Designing a minibinder against a bacterial DUF6036 domain-containing protein

The site on this bacterial DUF6036 domain-containing protein posed a problem of mixed chemistry. Aromatic and aliphatic side chains lay among acids, bases and exposed backbone, so a binder had to cover greasy surface while also supplying polar partners. All effects on binding described here were estimated from modeled structures, and none was tested experimentally.

The target sequence was: MNIREIIDKIRKTESPLKRQLLAVALVSELLDEKGKDAPVVIGGCALSYYSREVYFTADIDLAYADREALDDALKKMGFKKEGRYWISDDLKLAVEVPVSVLSGEDSPLEIVELDAGLQCKIIGIEDLIIDRLNACKHWKYEVDCEMADLLIRKYAEELDWEYLEKQAAKPDNNTLAELLQLKKKVEK

The starting binder, 66 residues long, was: MPDLSGLTEAEARQAAKDFIEELREEGKASFSDVIAFKQALEEALPEHDFSAFADKAAQIIEEQER

Here is the predicted structure of the unmutated complex.
Amino acid sequence: MNIREIIDKIRKTESPLKRQLLAVALVSELLDEKGKDAPVVIGGCALSYYSREVYFTADIDLAYADREALDDALKKMGFKKEGRYWISDDLKLAVEVPVSVLSGEDSPLEIVELDAGLQCKIIGIEDLIIDRLNACKHWKYEVDCEMADLLIRKYAEELDWEYLEKQAAKPDNNTLAELLQLKKKVEK
Amino acid sequence: MPDLSGLTEAEARQAAKDFIEELREEGKASFSDVIAFKQALEEALPEHDFSAFADKAAQIIEEQER
């Protein structure tokens, strides 16, 4: 499948999350053709994926170090760079790269299989929960706290609780009390 | 890109609300208009989060194109 056919598929996809993930998968393929690593989906787009689209997000946050290579790939897809964002009105997509690397070393990434053998990488569920707890504590928006609770309840039996508690206790996060309160809700 | 420098938080939140109301009434904003406005809000008030505004505006655009 050539790039133009994949872009047409993205344009015709009604699910905003699926358009976002297909776009990242195409970016990943273009980078791979140049011998470059794939980006990792983080933030609200990852939240949309793990919540099974309970929440909607306007843009795609990526962790990626080689912004020049990413710029080339996105421009081949018709995105325009405007400040911190790459934007496509045609696809109704926006990309931001808030970080060059993921914090923490150990949570496995999620590999999402998409149509036509395309794949994209998403932050692991434990690291996403830590991110949402940090957002809940820092921004104090009810939705961030509700999303952390939802993810914990949905994935309670699959979570690496030892890893979560260790990461939540780190000074950079300092969210262990919040994590433990939510853990109590899922224990019987 | 709009220049929202100098706004207080209350003024910025009212501007975001007005954007949403105008979008609902007239349907004239593009997706890039939403992202540009979000970026302008973020630059004006970097200590505040405007993701909820952008998410809601983008959702309205999706609904209007159906």
């Amino acid at each position: 499948m050539n790039i133009r056919e994949i872009i047409d598929k993205i344009r015709k996809t009604e699910s905003p999350l699926k358009r976002q993930l297909l776009a990242v998968a195409l970016v990943s393929e273009l980078l791979d053709e140049k011998g470059k690593d794939a980006p990792v989906v983080i933030g609200g787009c990852a939240l949309s994926y793990y919540s099974r689209e309970v929440y909607f997000t306007a843009d795609i946050d990526l962790a990626y170090a080689d912004r020049e290579a990413l710029d080339d790939a996105l421009k081949k897809m018709g995105f325009k760079k405007e400040g911190r964002y790459w934007i496509s009105d045609d696809l109704k997509l926006a990309v931001e790269v808030p970080v060059s690397v993921l914090s923490g070393e150990d949570s496995p990434l999620e590999i999402v299989e998409l149509d036509a053998g395309l794949q994209c990488k998403i932050i692991g569920i434990e690291d996403l929960i830590i991110d949402r707890l940090n957002a809940c504590k820092h921004w104090k928006y009810e939705v961030d706290c509700e999303m952390a609770d939802l993810l914990i309840r949905k994935y309670a039996e699959e979570l690496d609780w030892e890893y979560l508690e260790k990461q939540a206790a780190k000074p950079d996060n300092n969210t262990l009390a919040e994590l433990l309160q939510l853990k109590k809700k899922v224990e019987k | 890109m709009p220049d929202l420098s100098g706004l207080t938080e209350a003024e910025a939140r009212q501007a975001a609300k007005d954007f949403i109301e105008e979008l609902r009434e007239e349907g004239k904003a593009s997706f890039s208009d939403v992202i540009a406005f979000k970026q302008a809000l973020e630059e004006a008030l970097p200590e505040h989060d405007f993701s909820a505004f952008a998410d809601k505006a983008a959702q309205i655009i999706e609904e209007q194109e159906r």

The binder met the target mainly through its second and third helices. Each mutant was made from the best design so far, called the baseline, and compared with it.

The first mutant had leucine in place of Phe31 and valine in place of Asp49. On helix 2, Phe31 had rested against target Lys92, Leu93 and Ala94, with its backbone hydrogen-bonded to Asp89. The loop residue Asp49 had touched target Trp139 and Tyr141, close to the like charge of Asp144. The prediction flagged a large affinity loss. No reliable bound arrangement emerged, so neither mutation could be singled out.

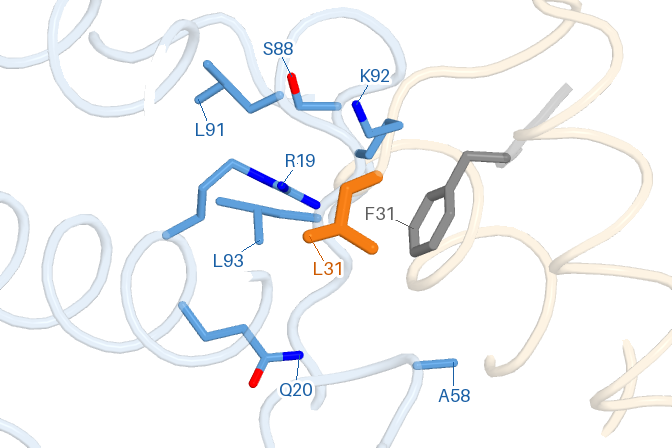
Leucine in place of Phe31 is overlaid on the earlier pose near target Lys92 and Leu93, with the old side chain gray, the new one orange and target residues blue. Each close-up shows one of several predicted models, with close polar atoms joined by dashes; the text counts only contacts that most of the models share.

Next came arginine in place of Lys38 with valine in place of Ala54. Lys38, on helix 2, had formed a salt bridge with target Asp59, while Ala54, on helix 3, had grazed target Ala58. Under these mutations, predicted affinity moved sharply downward. The binder could not be placed with confidence, which left crowding by the bulkier side chains as only a guess.

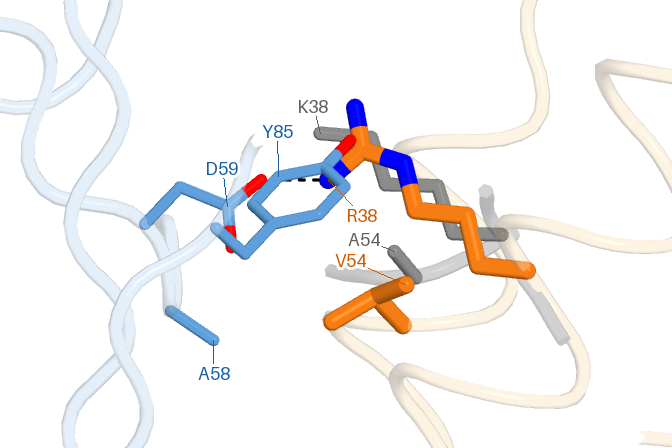
Arginine in place of Lys38 and valine in place of Ala54 are shown with target Ala58, Asp59 and Tyr85.

Methionine in place of Ala54 altered that light contact with target Ala58 on its own. Modeled engagement of the target waned greatly. The methionine and binder Phe31 both settled against target Ala58, binder Arg66 paired with target Glu14, and binder Glu65 lost its packing on target Lys92. These scattered changes suggested that the added bulk shifted the binder.

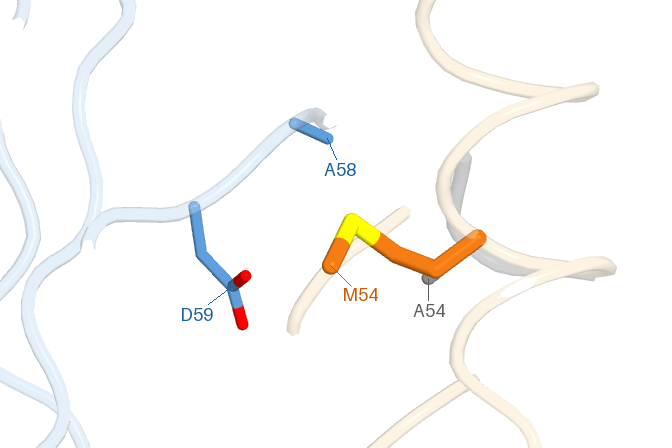
Methionine in place of Ala54 is shown with target Ala58 and Asp59.

On helix 2, leucine in place of Ile35 accompanied tyrosine in place of Gln39. Ile35 had nestled among target Tyr85, Ile87 and Ala94. Gln39 had hydrogen-bonded to the target backbone at Glu82 and Arg84 while touching Gly83 and Tyr85. The pair was flagged for a steep loss of computed affinity. Without a trustworthy pose, contacts could not explain the result.

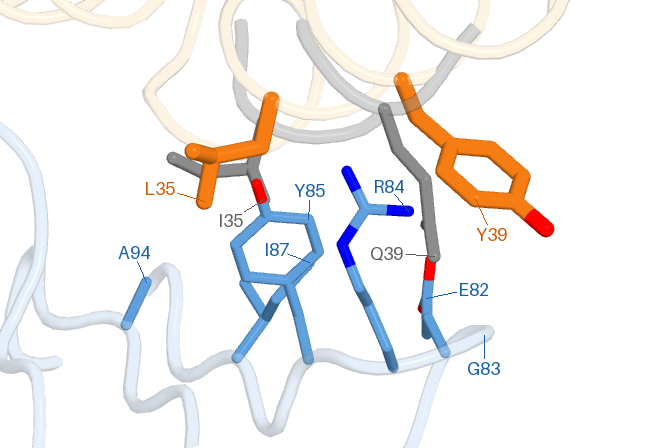
Tyrosine in place of Gln39 and leucine in place of Ile35 appear beside target Glu82, Arg84, Tyr85 and Ile87.

Another mutant had aspartate in place of Glu42 and leucine in place of Glu65. Glu42, on helix 2, had made a salt bridge to target Arg84 and a hydrogen bond to Tyr85. Glu65, in the binder's tail, had lain against target Lys92 and paired with its charge. Expected affinity moved far downward, and no dependable complex was obtained. Shortening one acid and removing the other may have disrupted those pairings.

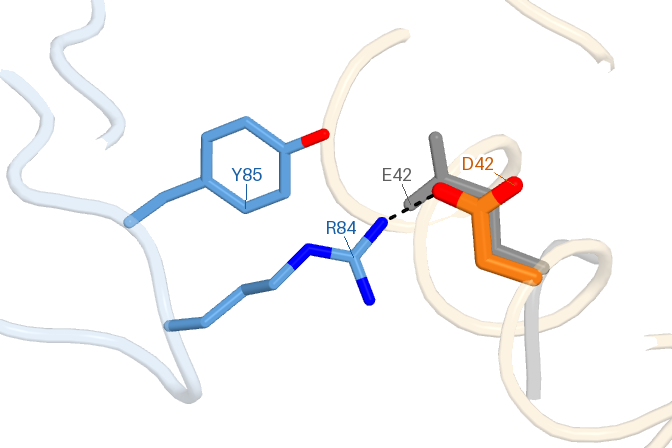
Aspartate in place of Glu42 is shown with target Arg84 and Tyr85.

Isoleucine in place of Glu47 came with arginine in place of Asp55. The loop residue Glu47 had skimmed target Trp139, while Asp55, on helix 3, had contacted target Phe56 and Thr57 and hydrogen-bonded to the target's Ala58 backbone. Predicted engagement waned severely. The isoleucine stayed peripheral, the arginine kept only Phe56, and binder Gln39 and Asp49 lost some packing. Arginine plausibly fitted this target loop poorly, although its effect was not isolated.

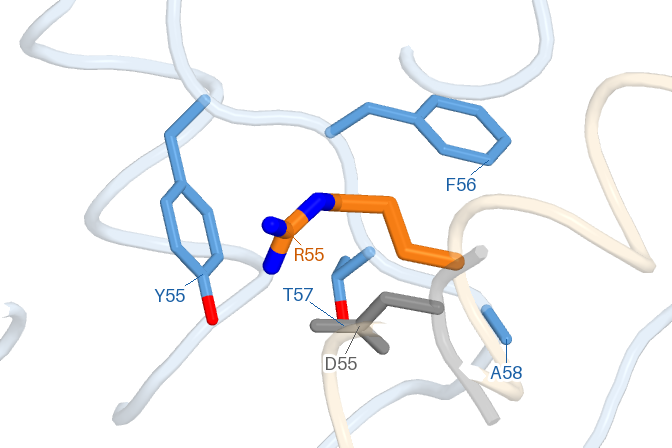
Arginine in place of Asp55 is shown with target Tyr55, Phe56, Thr57 and Ala58.

Phenylalanine in place of Glu42 changed the partner of target Arg84 and Tyr85 alone. It drew a flag for a large predicted affinity loss. The ring leaned on Arg84, but the salt bridge and hydrogen bond vanished, as did the bond from binder Gln39 to target Glu82. Nonpolar contact apparently could not replace the carboxylate.

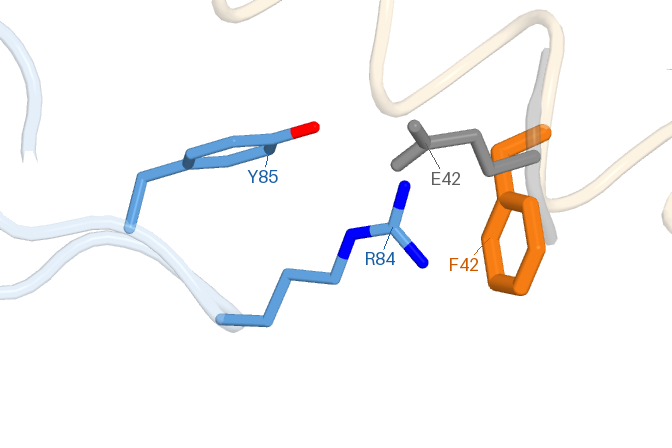
Phenylalanine in place of Glu42 appears beside target Arg84 and Tyr85.

Aspartate in place of Glu43 was combined with aspartate in place of Glu65. Glu43, on helix 2, had only brushed target Arg84, whereas Glu65 had both packed and paired with target Lys92. Under these mutations, predicted affinity moved upward, and this mutant replaced the starting design as the baseline. Asp43 formed a salt bridge with Arg84, Asp65 kept the Lys92 bridge without the packing, and binder Gln39 gained packing against Arg84. The new bridge was a plausible cause, but the two mutations were never separated.

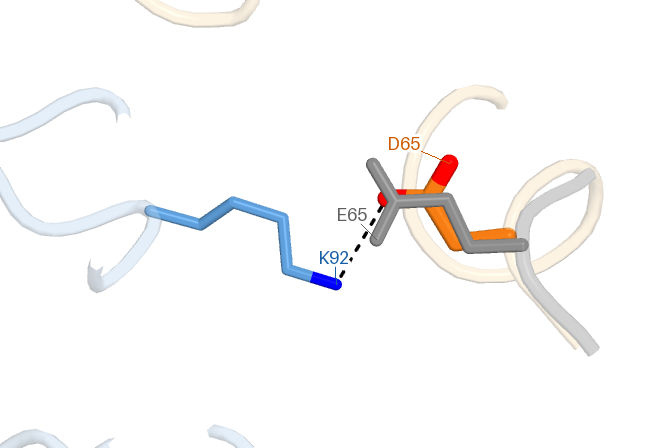
Aspartate in place of Glu65 is shown with target Lys92.

Helix 3 then received glycine in place of Ala54 and glutamate in place of Ala58. Binder Ala54 had lightly met target Ala58, and the binder's own Ala58 had sat against target Phe56 and Ala58. Computed engagement fell steeply. The glycine made no lasting contact, while the glutamate hydrogen-bonded to the target's Ala58 backbone but left Phe56 and approached Asp59. Charge repulsion and glycine's tendency to loosen helices could both have contributed.

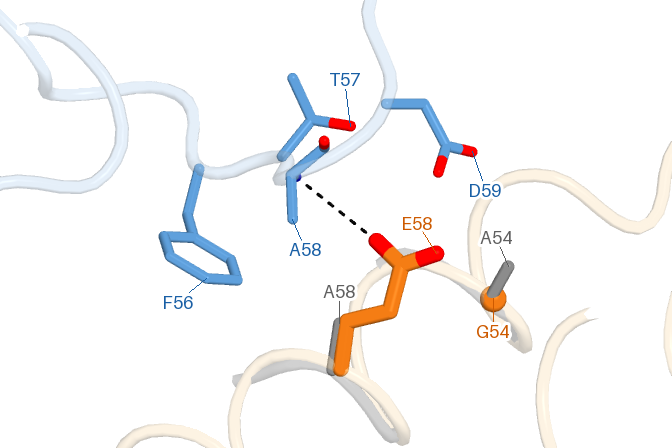
Glutamate in place of binder Ala58 and glycine in place of Ala54 appear with target Phe56, Ala58 and Asp59.

Leucine in place of Gln39 changed the residue that lay along the target from Glu82 to Tyr85. The prediction flagged an affinity loss. Leucine still touched target Arg84 and Tyr85, binder Lys38 gained contact with Tyr85, and binder Asp49 lost packing on target Tyr141. The likely cost was the amide's hydrogen bonds to the target backbone, which a hydrocarbon cannot make.

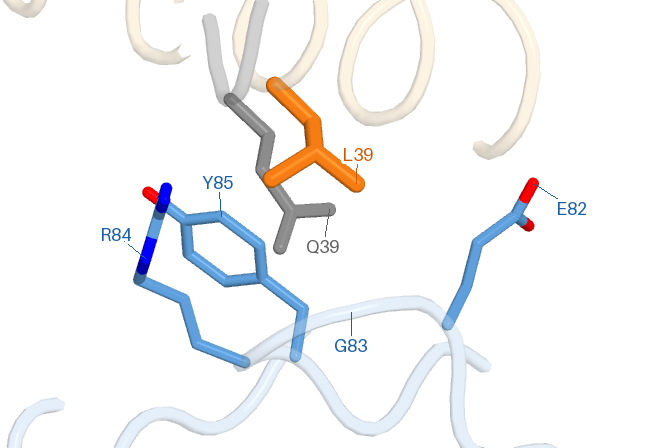
Leucine in place of Gln39 is shown with target Glu82, Gly83, Arg84 and Tyr85.

Aspartate in place of Glu62 followed. This helix 3 glutamate had lain against target Pro16 and Lys92, with salt bridges to Arg19 and Lys92. Modeled affinity moved downward. Aspartate carried the same charge but made only glancing contacts, probably because it was one methylene too short.

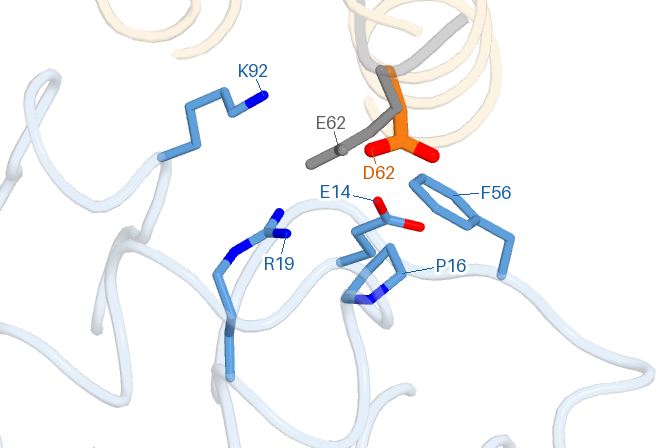
Aspartate in place of Glu62 appears near target Pro16, Arg19 and Lys92.

Serine in place of Asp55 was paired with tyrosine in place of Glu62. The first acid had contacted target Phe56 through Ala58, and the second Pro16, Arg19 and Lys92. Predicted engagement persisted about unchanged, and the baseline was kept. Serine touched target Phe56 and bonded to its backbone. Tyrosine covered target Pro16, Phe56 and Lys92 and bonded to the Lys92 backbone, while binder Ile61 and Asp65 also closed against that lysine. The added packing may have offset the lost salt bridges.

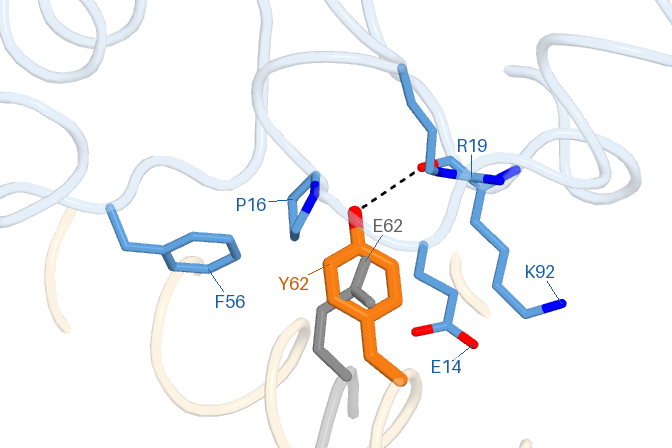
Tyrosine in place of Glu62 is shown with target Pro16, Arg19, Phe56 and Lys92.

Methionine in place of Gln39 came with methionine in place of binder Ala58. The glutamine had bonded to the target backbone at Glu82 and Arg84, and the alanine had touched target Phe56 and Ala58. A large loss of expected affinity was flagged. Met39 lay on target Glu82 and Tyr85 without hydrogen bonds, and Met58 kept only target Ala58. Binder Phe31 lost target Ala94, and binder Glu62 its bridge to target Lys92, suggesting a disturbed fit as well as missing polar bonds.

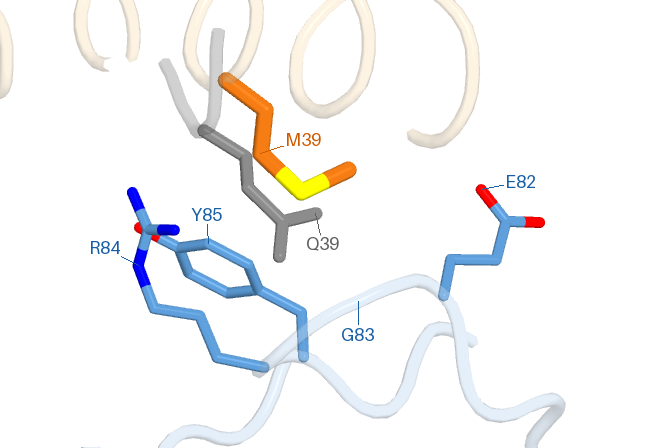
Methionine in place of Gln39 appears beside target Glu82, Arg84 and Tyr85.

Tryptophan in place of Glu62 again changed the partner of target Pro16, Arg19 and Lys92. Under this mutation, predicted affinity hardly moved, and the baseline stayed. The indole lay against the same residues without salt bridges. Together with the aspartate and tyrosine mutants, this implied that reach mattered more here than charge.

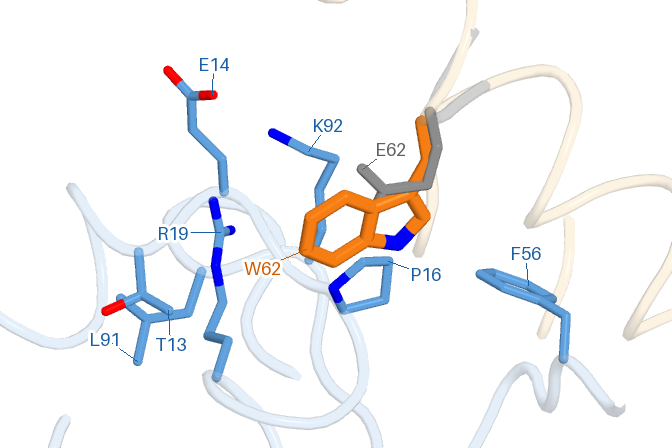
Tryptophan in place of Glu62 is shown with target Pro16, Arg19 and Lys92.

Asparagine in place of Asp55 changed the residue resting on target Phe56 and Thr57 and bonded to the target's Ala58 backbone. Modeled engagement intensified, and this mutant became the baseline. Asparagine retained those contacts and added hydrogen bonds to target Tyr55 and the Phe56 backbone. Its amide resembles aspartate in size but can donate hydrogen bonds as well as accept them, which probably suited this loop.

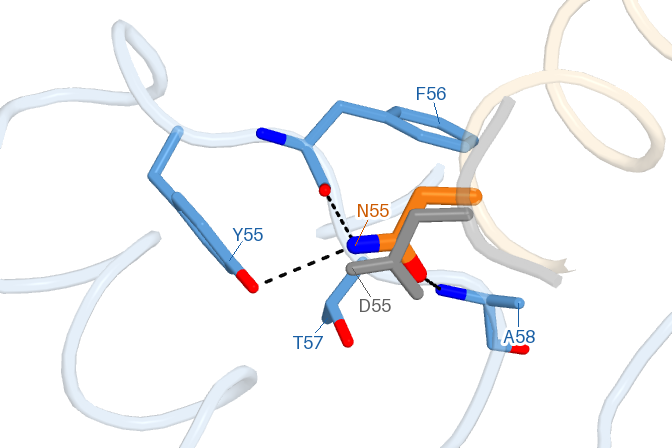
Asparagine in place of Asp55 appears with target Tyr55, Phe56, Thr57 and Ala58.

Methionine in place of Ala54, the faint contact with target Ala58, was then tried on this baseline. The prediction flagged a large affinity loss. Methionine pressed on target Ala58 and Asp59, and binder Phe31 reached target Ala58. However, binder Lys38 lost its bridge to Asp59, and binder Glu42 and Asn55 lost their hydrogen bonds to target Tyr85 and Tyr55, respectively. Bulk here again seemed to unsettle contacts elsewhere.

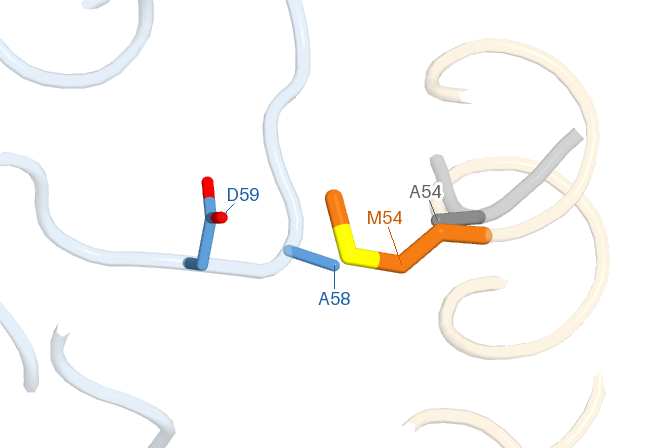
Methionine in place of Ala54 appears beside target Ala58 and Asp59.

The best design therefore carried aspartate in place of Glu43, asparagine in place of Asp55 and aspartate in place of Glu65. It was predicted to bind better than the start, and its interface was modeled with confidence.

Its sequence was: MPDLSGLTEAEARQAAKDFIEELREEGKASFSDVIAFKQALEDALPEHDFSAFANKAAQIIEEQDR

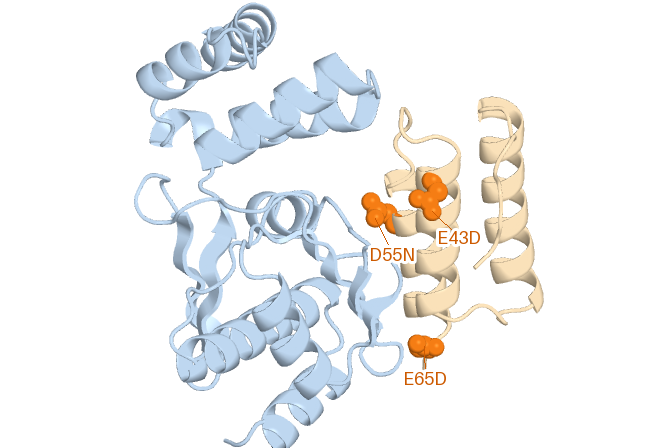
The whole final complex shows the target in pale blue and the binder in pale orange, with the changed side chains Asp43, Asn55 and Asp65 as orange spheres.

On binder helix 2, the predictions favored glutamine at 39 for the target backbone and glutamate at 42 for target Arg84 and Tyr85. Aspartates at binder positions 43 and 65, facing target Arg84 and Lys92, were favored as a pair. Binder Phe31 and Ile35 supplied hydrophobic contact and Lys38 met target Asp59, although each was changed only alongside another mutation.

On helix 3, the predictions favored a compact amide at 55, alanine at 54 and, less certainly, at 58, and a side chain at 62, acidic or aromatic, long enough to reach target Pro16 and Lys92. They disfavored bulk at 54, a shortened acid at 62, and nonpolar replacements at 39 or 42 that gave up hydrogen bonds to the target.